A binder for this site on the Gcp-like domain-containing protein from Pelagibacter faced a mixed chemical problem: covering nonpolar helical surface while accommodating the arginine, lysine and other polar side chains set among it. Burying such groups costs them their water, so they generally need new partners.

Target sequence: MTNLVIDAASDKIFFSIIKDSKSYTTEHSNSRENFDKLVKLLNKFLSEKDTNINQIKKIYINRGPGKFSSLRTSISIAKALSLANRIELVGFTSMDIKNINDYKKLIELDNEDKLTKDLINPVYSS

Starting nanobody (VHH): EVQLLESGGGEVQPGGSLRLSCAASGFSVSISVLSWYRQAPGKQREWVSEIVDPSHIFYAESVKGRFTISRDNAKNTLYLQMSSLRAEDTAVYYCAKFSITPGLKLTEHWGQGTLVTVKP

Predicted starting complex, target first:
């Protein structure tokens, strides 16, 4: 079971894969140039970990606090990935984790229903 | 084919209100991530607002409390209700849809824009 973390709330952009109680996290500067290339950075990260997007069960997305442009773009990308690939989207905030190395804790919080499901993609037919 | 068509722009006095519309075709607004951007003369295009779902609506700080984004699923239309307009809100306003295909390719769809002018 493989879960993806997207966290662009701070002055860094973090991607993490959580698989079998192990995690691998990369970081990038959260500059306008890197953020504009966020999809390319994510694609490179998944390729380097030999992970296809169709293997991802859930995406955990940091809702902030953070710069609105960074959050808006990262959430938009996470939502688009969720819609295109039928991946469950789960929101967290920086207050849900103590530090960047704590991403595995998101699995526990999610299982305990302690994370916000506001980013789960509801379907409105009208 | 995805199409986005903005309307509702015009001239308004400071403190006035306008409602922008973005008519969508080729996709459903109810299951889409949609945004408003604007571009003032001589400036880069800047993000204004976005709706991810009814629980997740975002605003640029400069418009928070004055602008309201919404969508009407029956009309397949995105709206931006603008109030307390200021001279710095003068810009061409664009509606945008961002999608990621299988294979992780970002696609962007933009409307043609609608001009909002706030008189001095």

All structures and binding outcomes here were computed, not measured. Numbering is sequential along each chain, not by an antibody scheme.

In the starting model, framework W47 lay against target F68 and R72. In CDR2, E50 hydrogen-bonded to target S76, while V52 and D53 met target K79. CDR3 placed I100 and L104 on largely nonpolar helical surface. Each variant was made from the best design so far, called the template.

## Variant 1

The CDR2 changes E50->H/Y59->F were disfavored by the calculation. E50 had hydrogen-bonded to target S76, while Y59 only grazed target F68. No reliable pose emerged, so the lost carboxylate was only a plausible cause.

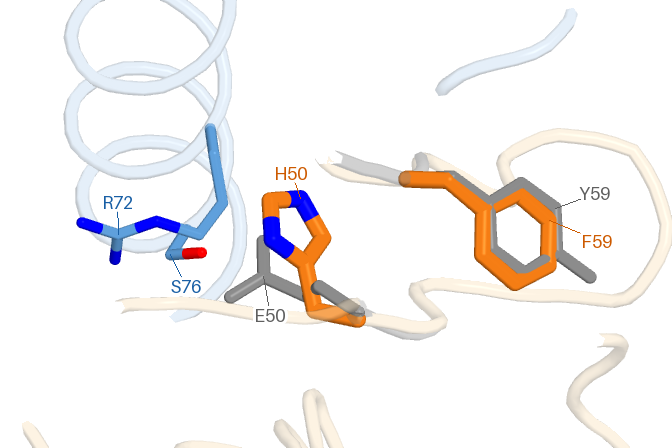
E50->H/Y59->F overlaid on the template pose near target R72 and S76, with old side chains gray, new ones orange and target residues blue. Here and below, any dashes link polar atoms that lie close in one sampled model; the description keeps to bonds found in a majority of the models.

## Variant 2

With E50->T/L104->I, the modelled interaction got weaker. Threonine may have been too short to reach target S76, and beta-branched isoleucine may have fitted poorly where leucine met target N43, L46 and I53. The pose was too uncertain to tell.

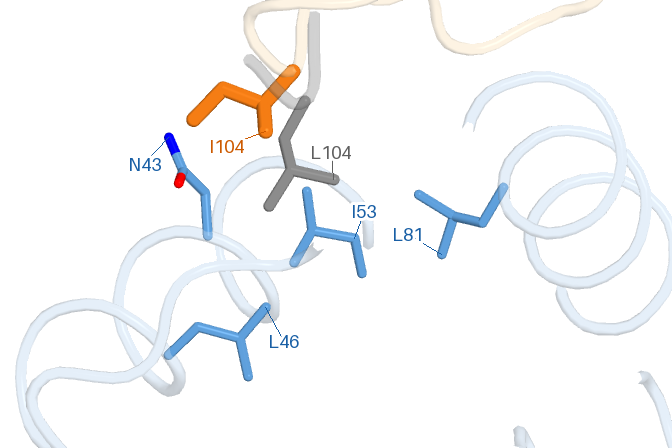
L104->I overlaid on the template pose beside target N43, L46, I53 and L81.

## Variant 3

S55->R/S99->M, in CDR2 and CDR3, was predicted to diminish binding. Neither serine had touched the target consistently, and the variant could not be placed reliably, so contacts did not explain the result.

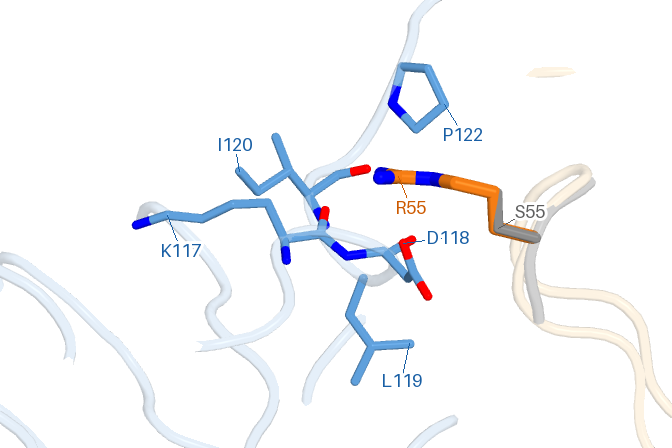
S55->R overlaid on the template pose near target D118, L119 and I120.

## Variant 4

The predicted effect of V52->W/D53->Y was negative. V52 had rested against target K79, and D53 had formed a salt bridge with it. The aromatics removed that charge pairing and perhaps crowded the lysine, though their placement was uncertain.

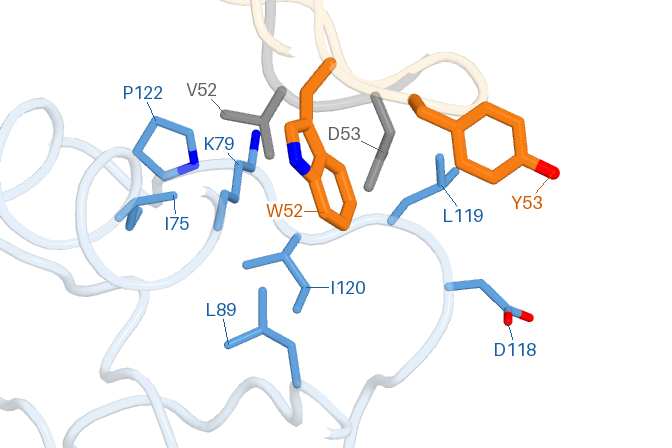
V52->W/D53->Y with target I75, K79 and L89.

## Variant 5

The calculation disfavored I31->M/E50->L. In CDR1, I31 had only brushed target L83. No dependable pose was found, but leucine cannot replace the glutamate's hydrogen bond to target S76, which again suggested a need for E50.

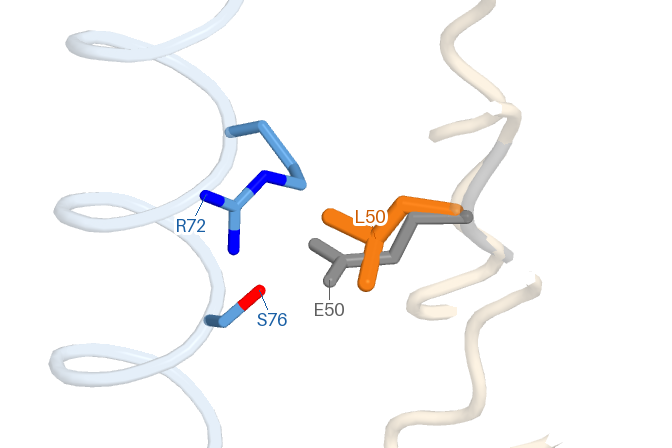
E50->L overlaid on the template pose beside target R72 and S76.

## Variant 6

H56->R/F58->I, both in CDR2, weakened the modelled interaction. H56 had skimmed target L119, and F58 had no consistent partner. With the variant's pose unresolved, these sparse contacts offered no explanation.

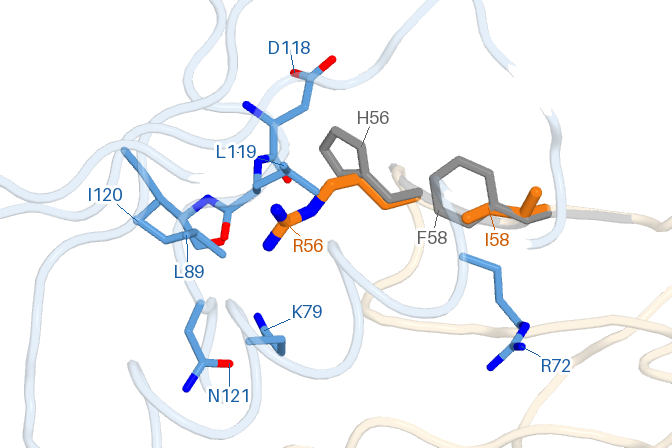
H56->R/F58->I overlaid on the template pose near target R72, K79 and L119.

## Variant 7

I100->F/L104->M was predicted to boost binding, and this variant became the template. F100 kept the contacts with target V39, A80 and L81 and added I77. M104 retained target N43, L46 and I53 while also reaching L42 and L81.

Elsewhere, binder F58 met target P122, and the binder's G103 backbone hydrogen-bonded to target N85. A larger ring and a flexible thioether chain plausibly filled the nonpolar surface better, but their contributions could not be separated.

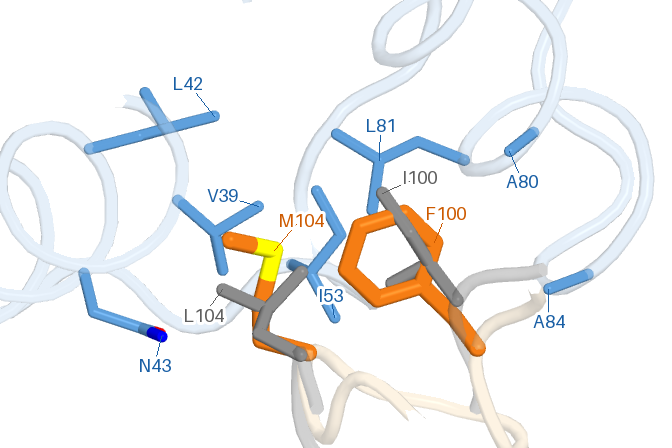
I100->F/L104->M among target V39, L42, I53, A80 and L81.

## Variant 8

The modelled interaction got weaker with S55->R/F58->L. R55 gained a hydrogen bond to the target's D118 backbone, where serine had made only glancing contacts. However, F58 had covered target F68, R72, P122 and Y124, and leucine kept only P122.

Binder H56 gained target K79, but binder V52 lost target S76, and the G103 backbone bond disappeared. The losses apparently outweighed the gains in this combination.

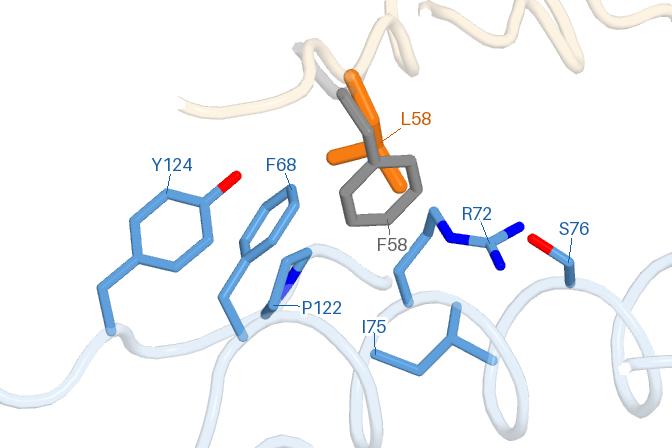
F58->L with target F68, R72, P122 and Y124.

## Variant 9

G103->L/M104->T had a negative predicted effect. L103 lost glycine's backbone bond to target N85 and merely grazed N52. T104 made a backbone hydrogen bond to target N43 and kept L46 and I53, but no longer reached L42 or L81. Shorter reach, reduced backbone freedom or both may have been responsible.

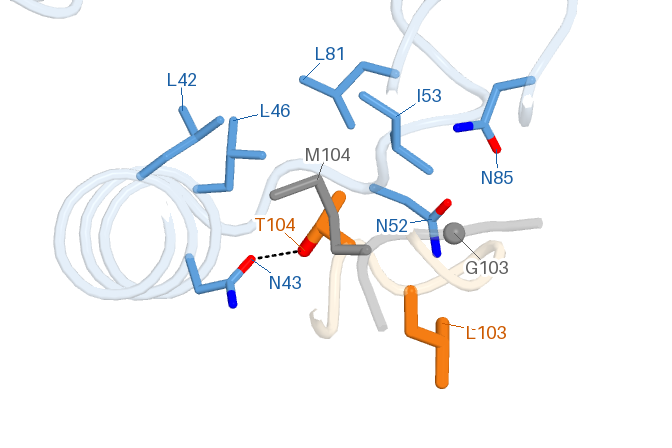
G103->L/M104->T among target L42, N43, L81 and N85.

## Variant 10

Y59->V/G103->L was strongly disfavored by the calculation. Y59 had scarcely touched target F68, whereas G103 had bonded to target N85. No reliable pose remained. Another setback with L103 suggested that the loop needed glycine's flexibility, although losing the tyrosine could also have unsettled CDR2.

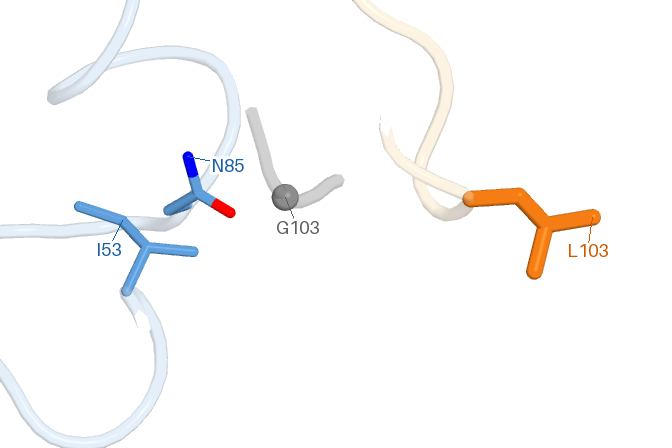
G103->L overlaid on the template pose near target I53 and N85.

## Variant 11

In CDR3, F98->D/T101->L was predicted to diminish binding sharply. F98 had lain against target F35, while T101 had brushed target A84. The new geometry was uncertain, but a carboxylate would be a poor substitute for a ring beside phenylalanine.

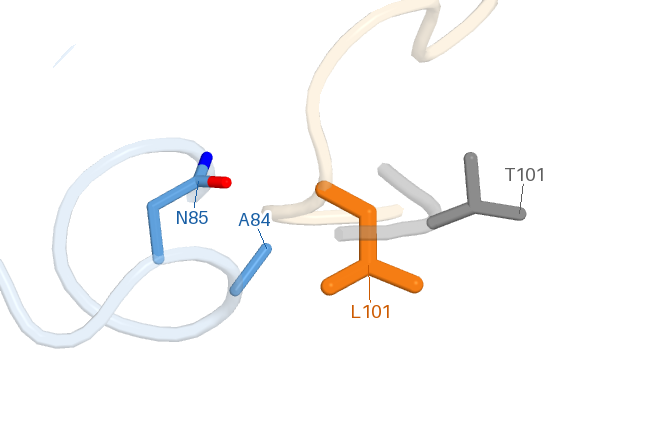
T101->L overlaid on the template pose beside target A84 and N85.

## Variant 12

V33->D/E50->R made the modelled interaction much weaker. V33, in CDR1, had covered target A80, and in this template E50 formed a salt bridge with target R72 besides bonding to S76. Without a trustworthy pose, likely penalties were a buried aspartate and repulsion between the arginines.

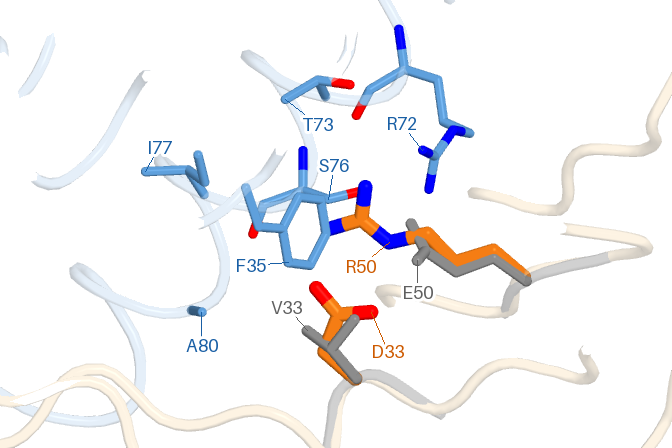
V33->D/E50->R overlaid on the template pose near target R72, S76 and A80.

## Variant 13

H56->F/M104->L left predicted binding about the same, and the template was kept. F56 gave up histidine's hydrogen bonds to the target backbone at I120 and N121, but lay against I75 and the loop from L119 to P122. L104 lost methionine's contacts with target L42 and L46. The changes may have offset each other, or each mattered little.

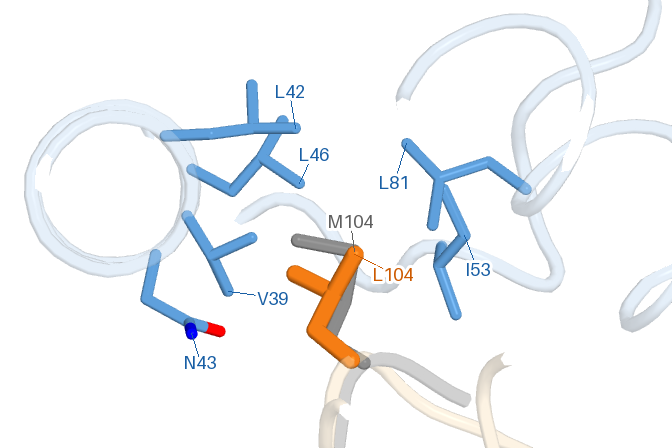
M104->L among target L42, N43, L46, I53 and L81.

## Variant 14

The calculation favored V33->I/H56->F, and both changes were carried forward. I33 kept target A80 and extended to F35 and S76. F56 retained target I75 and I120, trading the hydrogen bonds for packing against K79 and L89. Binder F58 also gained target I75. Broader nonpolar coverage probably helped, though neither change was tested alone.

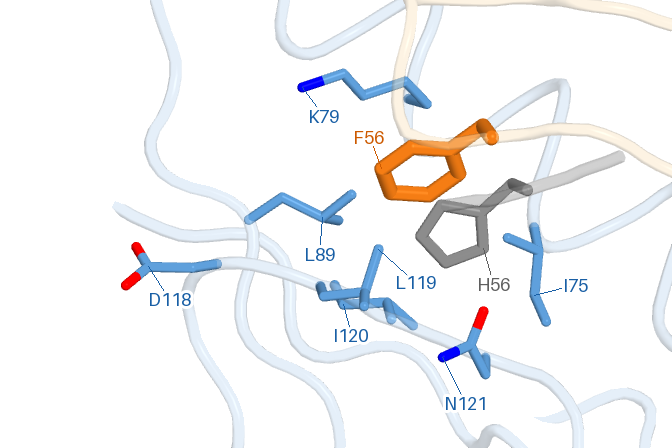
H56->F with target I75, K79, L89 and I120.

## Variant 15

For E50->M/F56->D, the predicted effect was strongly negative. Methionine could not reproduce glutamate's polar bonds to target R72 and S76, and aspartate put charge where the ring had met target I75, K79, L89 and I120. Either could have been costly, but no dependable pose showed which.

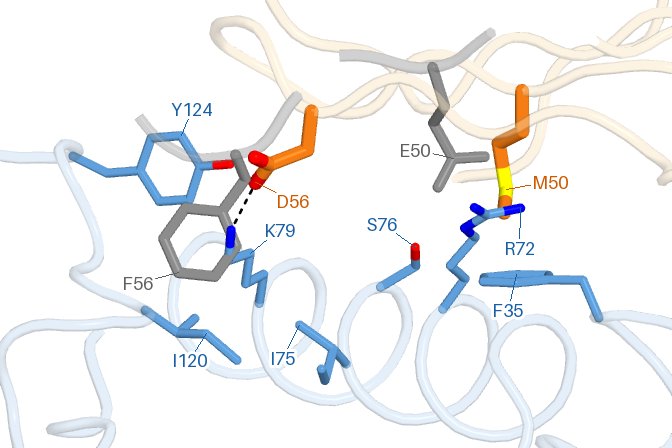
E50->M/F56->D near target R72, I75, S76 and K79.

## Variant 16

With F58->L/F100->I, the modelled interaction got stronger, giving a new template. L58 kept target R72 and P122 but lost F68 and I75. The restored I100 only skimmed target A80, L81 and A84, where phenylalanine had packed more extensively.

Binder I31 gained target A80 and A84, and E50 added packing against target R72, while F56 lost target L89 and I120. The smaller side chains may have let the binder settle differently, but the contacts did not clearly explain the gain. Given variant 8, the value of L58 may have depended on context.

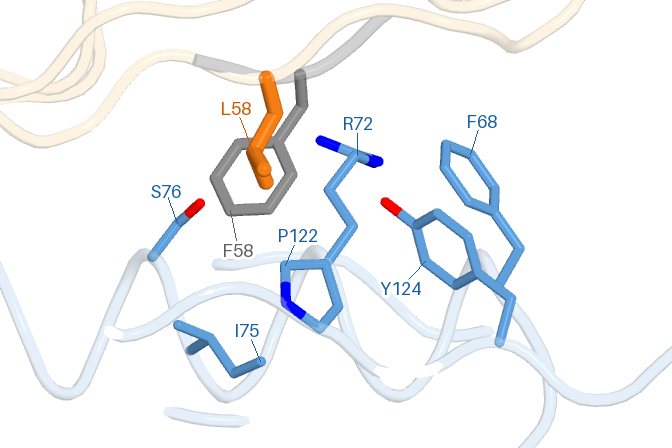
F58->L beside target F68, R72, I75 and P122.

## What the predictions favored

Variant 16 was the best overall, with predicted binding far stronger than at the start. Its net changes were V33->I/H56->F/F58->L/L104->M, and its interface was modelled with confidence.

Final sequence: EVQLLESGGGEVQPGGSLRLSCAASGFSVSISILSWYRQAPGKQREWVSEIVDPSFILYAESVKGRFTISRDNAKNTLYLQMSSLRAEDTAVYYCAKFSITPGMKLTEHWGQGTLVTVKP

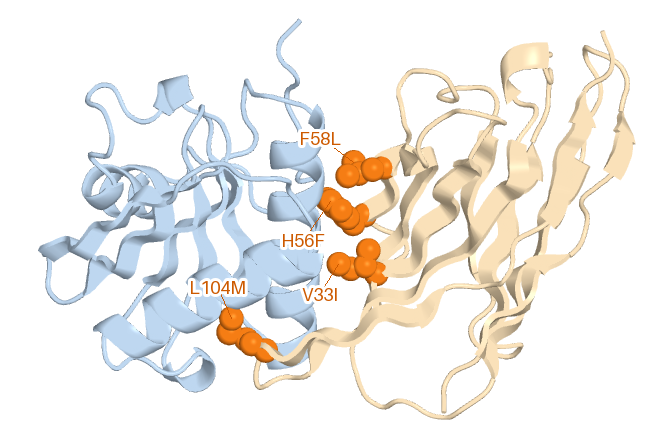
The final complex, with the target pale blue, the binder pale orange and side chains that differ from the start as orange spheres.

The predictions favored acidic anchors within a nonpolar surround. Binder E50 paired with target R72 and S76, and D53 with target K79. Around them, aliphatic I31, I33 and V52 covered target A80, while aromatic W47, F56 and F98 met target F68, I75 and F35, respectively. In CDR3, long, flexible M104 reached target L42 and L81, L106 covered target F35, D36 and V39, and the P102 backbone bonded to target N85. Binder positions 58 and 100 suited hydrophobic residues, though larger was not always better.

Disfavored combinations included those that replaced E50, put bulky aromatics at binder positions 52 and 53, introduced aspartate at 33, 56 or 98, exchanged G103 for leucine, or placed a beta-branched residue at 104. Because the changes came in pairs, each single-position preference remained an inference.